Scientist: The target is a tail fiber assembly protein from Yersinia.

Target sequence: MDAYLMINDIDKITATAPRSRNIEHYIDVTITDNIAGGTFNFSAAPVDSMAYCVEIYQRALAGDYGVVSVCPDDGNYYEWDGSGWALARTHAELEQEADEYKKANLLTLAAEAIAPLQDAVDLAIATDSEKELITAWKKYRVLLMRIDIAQSPDIIWPVVPE

Starting minibinder sequence: MKKILLKDENAEEVFDFPASAIVVEFDGEKYRLIQIGDDEFRIIPELPLKSNPRADEIEITVL

Colleague: Every structure and effect on binding here is a computed prediction, presumably a reasonable guess, and none is a measurement.

Scientist: Binder loop residue D27 hydrogen-bonds through its backbone to target Y101. Would you label D27V a gain, a loss or neutral for binding?

Colleague: Neutral, by prediction. Valine only grazes Y101 and the hydrogen bond is gone, which suggests that this bond contributes little. The starting design remains our template, the best design so far, on which each mutant is built.

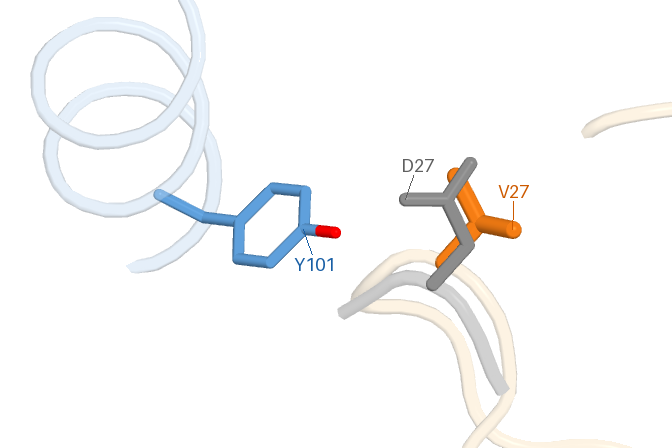
D27V beside target Y101, with the old side chain gray, the new one orange and target residues blue. Dashes in these pictures mark polar contacts in a single prediction; the text follows the consensus of the predictions, so the two can differ.

Scientist: Binder N52, also in a loop, brushes target A98. What's the likely effect of N52D?

Colleague: Likely no real change in predicted binding. D52 has no lasting contact with the target, while binder P18 settles against target Y4. The light touch on A98 seems dispensable, and the template keeps N52.

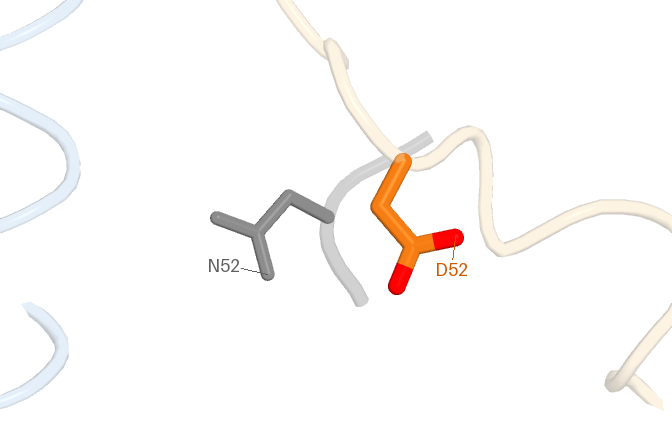
N52D, with the old binder overlaid on the new pose and no target residue close enough to draw.

Scientist: Q35, on the binder's fourth strand, lightly touches target V47 and D48. Would Q35E make a stronger or weaker binder?

Colleague: Stronger, as modelled. E35 keeps those light contacts and also reaches target S49, while binder I36 now rests against V47. The added packing may help, and serine's hydroxyl is a plausible partner for a carboxylate, even with acidic D48 nearby. Q35E joins the template.

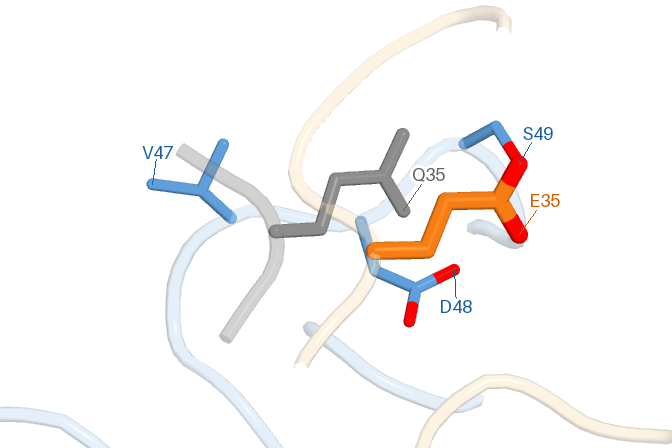
Q35E with target V47, D48 and S49.

Scientist: Binder loop residue E46 forms a salt bridge with target R21. After E46Q, how well does it bind?

Colleague: Probably far less well, since the prediction no longer places the binder reliably. Glutamine has nearly the shape of glutamate but lacks its charge, so the attraction to R21 looks like an anchor. E46 stays.

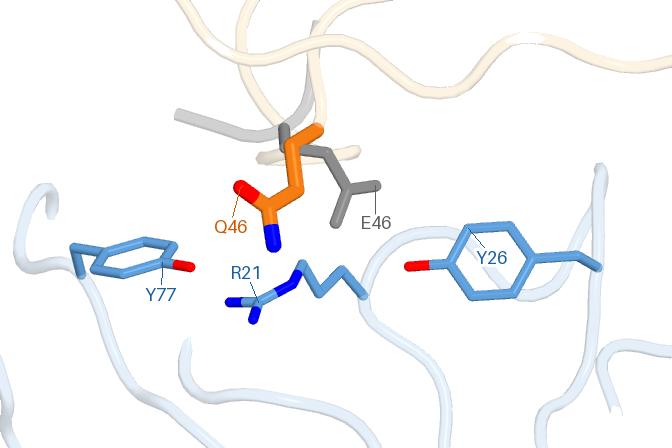
E46Q overlaid on the template's pose, with target R21, Y26 and Y77.

Scientist: In the same binder loop, P48 nestles against target G75, N76, Y77 and L94. Is P48Y a gain, a loss or neutral?

Colleague: A large predicted loss, with no dependable bound arrangement. Proline is compact and restricts the backbone, so tyrosine may both crowd this patch and loosen the loop. The template keeps P48.

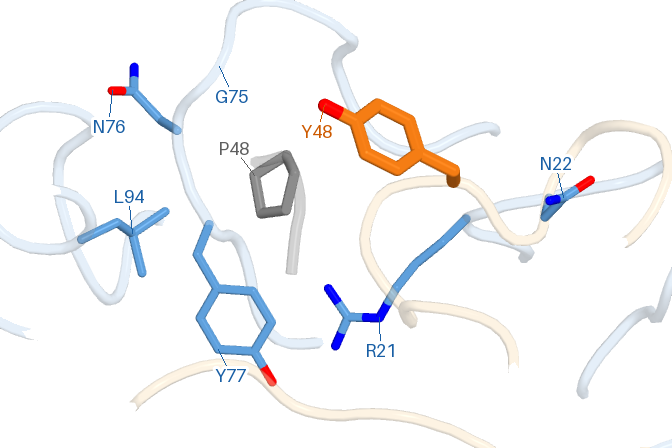
P48Y overlaid on the template's pose, with target residues including G75, N76, Y77 and L94.

Scientist: Binder I34, on strand four, lies against target Y26, and I44, on strand five, against target H25. What would you expect from I34H/I44W?

Colleague: A large loss in predicted binding, and the mutant is set aside. It finds no convincing position on the target. Histidine puts polarity into a hydrophobic contact and tryptophan adds considerable bulk, so either or both could be responsible.

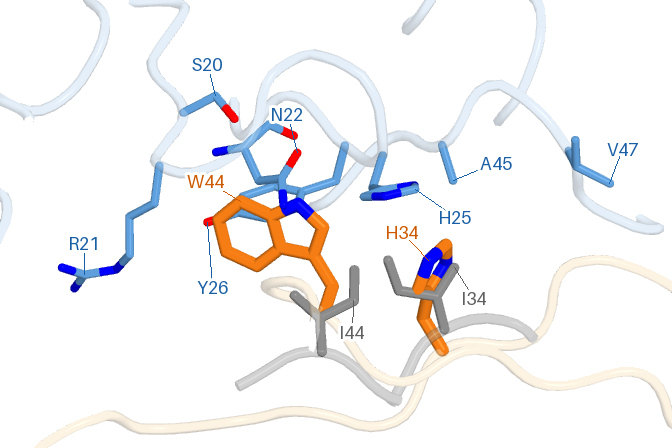
I34H/I44W overlaid on the template's pose, with target residues including N22, H25 and Y26.

Scientist: Binder S20 sits in a loop that skims target S43, D48 and C53, while L47, in another loop, leans on target Y77 and L94. Would you call S20G/L47N stronger or weaker?

Colleague: Stronger, by prediction. The G20 backbone hydrogen-bonds to D48, while N47 only brushes Y77 and L94. Binder K2 gains a hydrogen bond to target S49, and binder A19 and A21 pack against target M50 and Y26, respectively. Binder D27 and K30 lose hydrogen bonds to target Y101 and Y77, and binder I36 loses its packing with target V47. Glycine may let its loop fit more closely, though this pair alone cannot assign the credit. Both mutations enter the template.

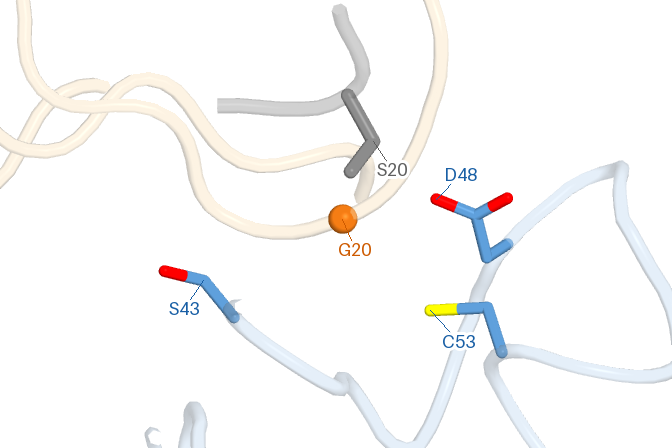
S20G with target S43, D48 and C53.

Scientist: Binder R32, on strand four, lies along target Y26, salt-bridges to D28 and hydrogen-bonds to S43. Binder E46 packs and pairs charges with target R21. How well does R32Y/E46L bind?

Colleague: Far less well, the prediction suggests, with no trustworthy pose. Neither replacement can form a salt bridge. Removing the charge at 46 was already very costly alone, so the share due to R32Y is unknown. Neither is kept.

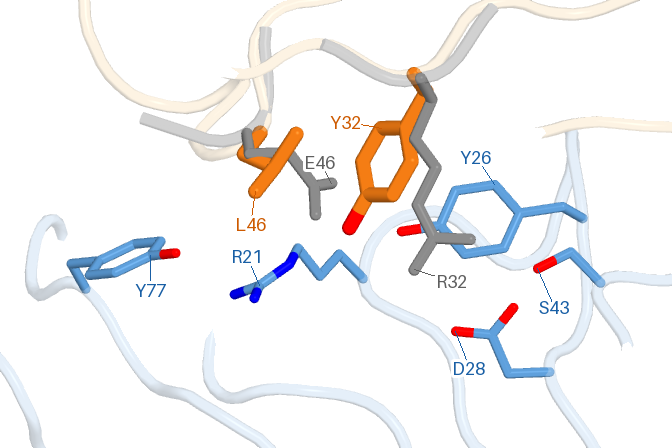
R32Y/E46L overlaid on the template's pose, with target R21, Y26, D28, S43 and Y77.

Scientist: R42, on the binder's fifth strand, just reaches target H25, and binder E46 has its bridge to target R21. How would you label R42Y/E46P?

Colleague: A large predicted loss. The binder docks differently, with Y42 grazing target Y26, D28 and S43, and P46 grazing target M1 and D2. Losing the R21 anchor is again a plausible cause, although proline's rigidity or the tyrosine could add to it. The template is unchanged.

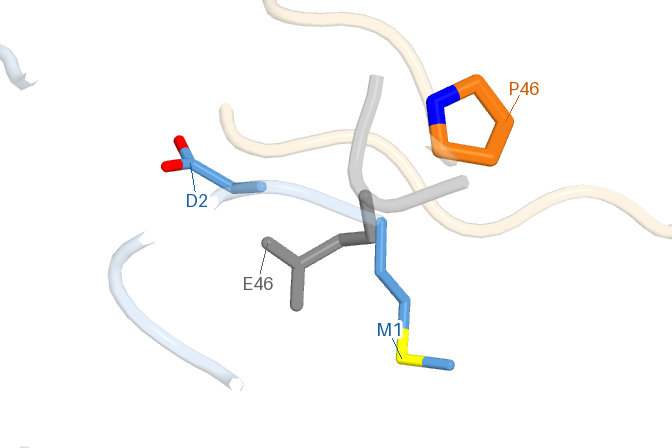
E46P near target M1 and D2, with the old binder overlaid on the new pose.

Scientist: Binder loop residue E9 has no persistent contact with the target. What's the likely effect of E9K?

Colleague: A large drop in predicted binding. K9 has no steady partner either, yet the binder shifts and its A21 loses contact with target Y26. Reversing a charge might act at a distance, but the local contacts don't explain this result. E9 stays.

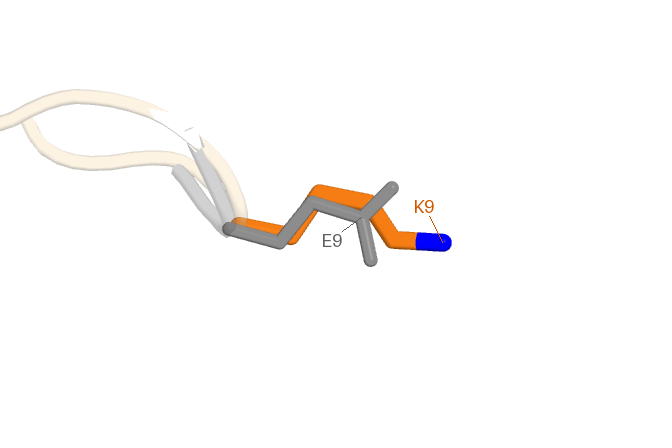
E9K, with the old binder overlaid on the new pose and no target residue close enough to draw.

Scientist: Binder loop residue A21 rests on target Y26 and hydrogen-bonds to target S43, including backbone to backbone. Binder N47 lightly touches target Y77 and L94. Is A21Y/N47F stronger or weaker?

Colleague: Much weaker, as modelled, and without a reliable placement. Backbone pairing needs a close approach, which tyrosine at 21 may obstruct. Phenylalanine at 47 could also contribute, and neither is carried forward.

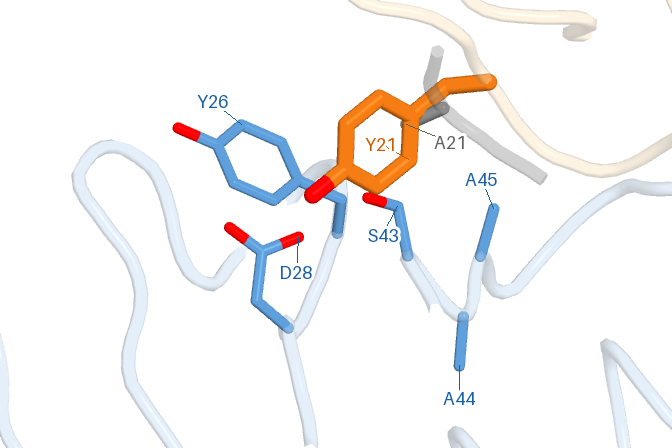
A21Y overlaid on the template's pose, with target Y26, D28, S43, A44 and A45.

Scientist: V23, on the binder's third strand, makes no sustained contact with the target. After V23P, how well does it bind?

Colleague: Probably better than before, according to the prediction. P23 has no steady target contact either, so the contacts offer no explanation. Proline might steady the backbone just beyond the binder loop carrying G20 and A21. V23P joins the template.

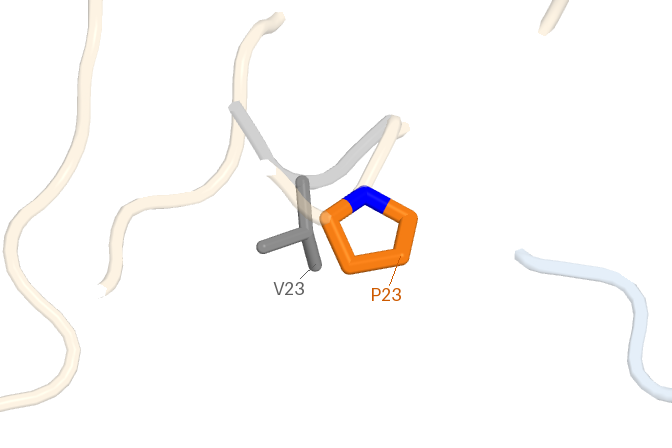
V23P, with no target residue close enough to draw.

Scientist: Binder G20 hydrogen-bonds through its backbone to target D48. Is restoring serine with G20S a gain, a loss or neutral?

Colleague: A large predicted loss. Serine keeps the D48 bond, packs against target F42 and S43, and hydrogen-bonds to the S43 backbone, while binder I44 gains contact with target N22. However, binder A21 loses its backbone pairing with S43, and binder E35 loses its hydrogen bonds to target S49. Serine seems to make its own contacts at the expense of more valuable ones. Glycine stays, and this single reversal suggests that it contributed to the S20G/L47N gain.

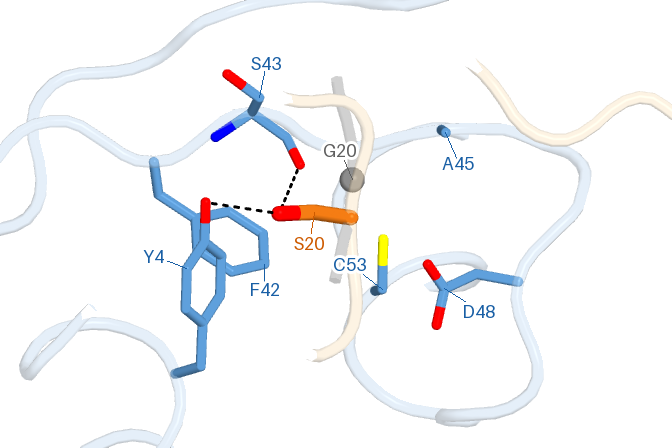
G20S with target residues including F42, S43 and D48.

Scientist: Binder A21 still meets target Y26 and S43, and binder I44 sits against target H25. What's the likely effect of A21Y/I44F?

Colleague: A large loss in modelled binding, with no credible pose, so the template stands. Both mutants containing A21Y fare this way, which fits a shortage of room at 21. Each has a second aromatic substitution, though, so the cause is not isolated.

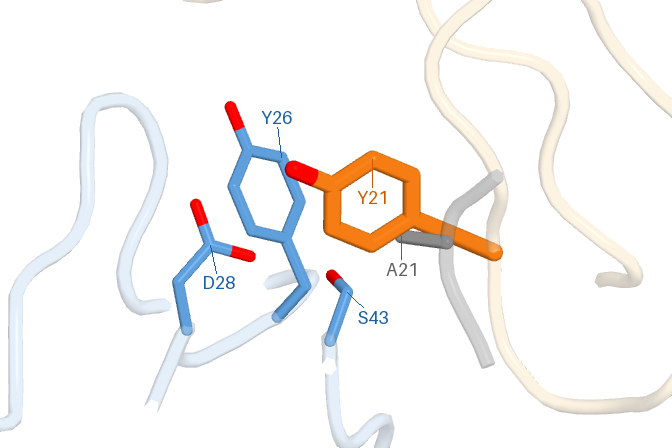
A21Y overlaid on the template's pose, with target Y26, D28 and S43.

Scientist: In this template, binder I34 leans on target H25. Would I34S bind more strongly or more weakly?

Colleague: Neither, as predicted binding is comparable. S34 has no lasting target contact, but binder M1 and E35 gain packing against target Y4 and S49, respectively. Binder R32 also comes near the like charge of target R21. The contact at 34 appears dispensable, or offset by the new packing. The template retains I34.

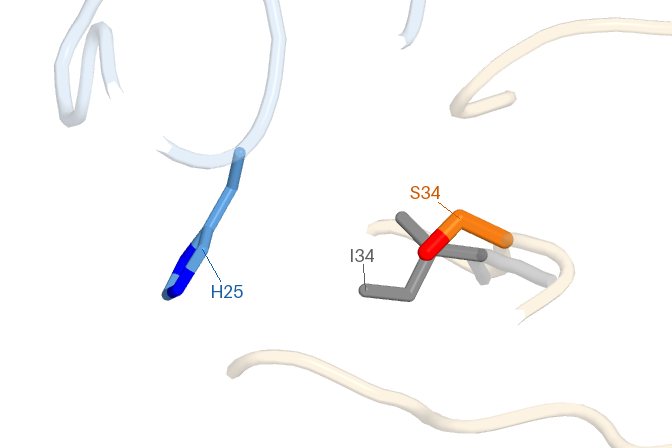
I34S with target H25.

Scientist: K2, on the binder's first strand, grazes target S49, and binder I44 contacts target H25. After K2Y/I44Y, how well does it bind?

Colleague: Less well, by prediction. Y2 still grazes S49 and Y44 still lies against H25, so the contacts show no clear cause. An aromatic ring may fit less comfortably at 44, or losing the lysine's charge may matter. Neither mutation is kept.

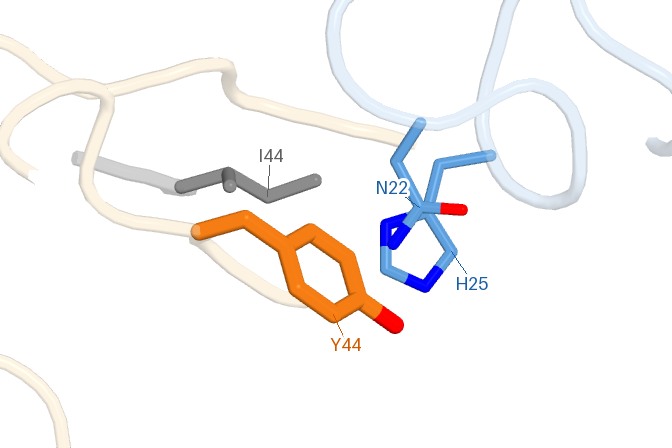
I44Y with target N22 and H25.

Scientist: Binder loop residue P18 rests against target Y4. Would you label P18Y a gain, a loss or neutral?

Colleague: Neutral, as computed. Y18 packs against the same Y4, so either ring seems to offer a suitable surface, with enough room for the larger one. P18 remains in the template.

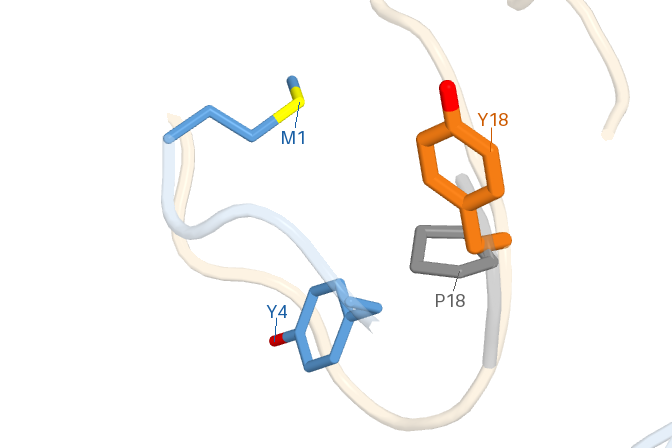
P18Y with target M1 and Y4.

Scientist: Binder I44 still packs against target H25. What would you expect from I44V alone?

Colleague: A loss in predicted binding. Valine holds no steady contact with the target, and the binder adopts a different pose. It is only one carbon smaller, so isoleucine's extra reach toward H25 probably helps seat the binder. I44 stays.

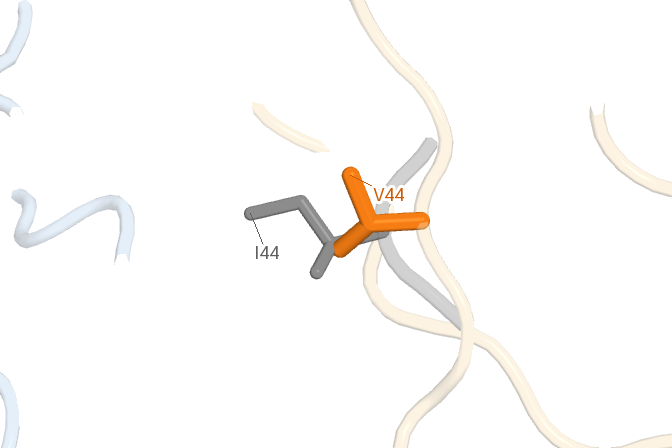
I44V, with the old binder overlaid on the new pose and no target residue close enough to draw.

Scientist: Binder E9 remains without a regular partner on the target. Would E9W be stronger or weaker?

Colleague: Neither, with predicted binding about as before. W9 hydrogen-bonds to target Y101 and packs against Y101, A104, N105 and T108. Binder D8 and D27 also gain hydrogen bonds to Y101, and binder E29 forms a salt bridge with target R89, while binder I34 loses its packing with target H25. The added contacts bring no clear benefit, perhaps because the area around Y101 contributes little. The template keeps E9.

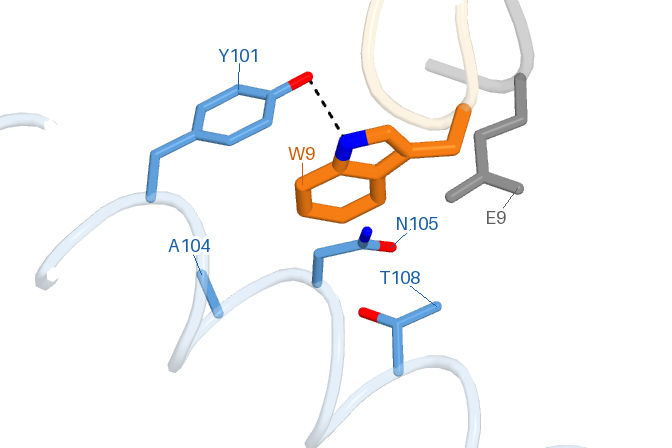
E9W with target Y101, A104, N105 and T108.

Scientist: Which design comes out best overall?

Colleague: The template carrying S20G/V23P/Q35E/L47N. It is predicted to bind far better than the start, and its interface is modelled with confidence.

Final sequence: MKKILLKDENAEEVFDFPAGAIPVEFDGEKYRLIEIGDDEFRIIPENPLKSNPRADEIEITVL

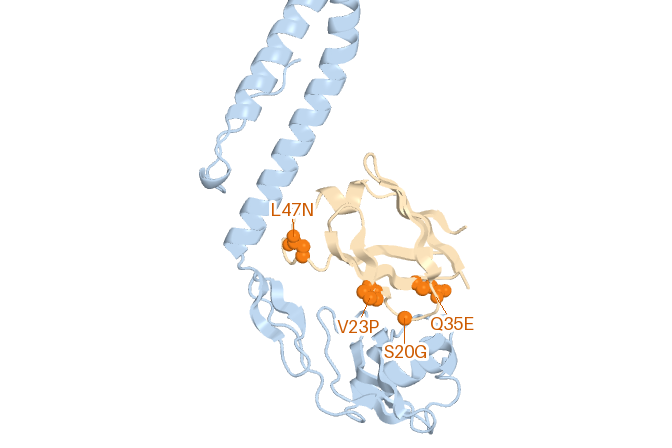
The whole final complex, with the target pale blue, the binder pale orange and side chains that differ from the start as orange spheres.

Scientist: So what does this target want from a binder?

Colleague: The predictions favor a negative charge at binder position 46, facing target R21, and glycine at binder position 20. That glycine bonds to target D48 and appears to let binder A21 pair backbones with target S43. They also favor glutamate at 35, which hydrogen-bonds to target S49 in the final design, and proline at 23, whose benefit seems indirect. Binder R32 is worth keeping for its contacts with target Y26, D28 and S43, although its role is never isolated.

For packing, they favor a compact proline at binder position 48 against target G75, Y77 and L94, and isoleucine at 44 against target H25. Binder positions 18, 27, 34 and 52 tolerate the replacements tried.

They argue against removing the charge at binder position 46, restoring serine at 20, shortening 44 to valine, or placing tyrosine at 48 or lysine at 9. Aromatic side chains at 21 and 44 also look risky, though that evidence comes only from paired mutations. Preserving the close backbone fit and the salt bridge to target R21 appears to matter more for predicted binding than adding contacts.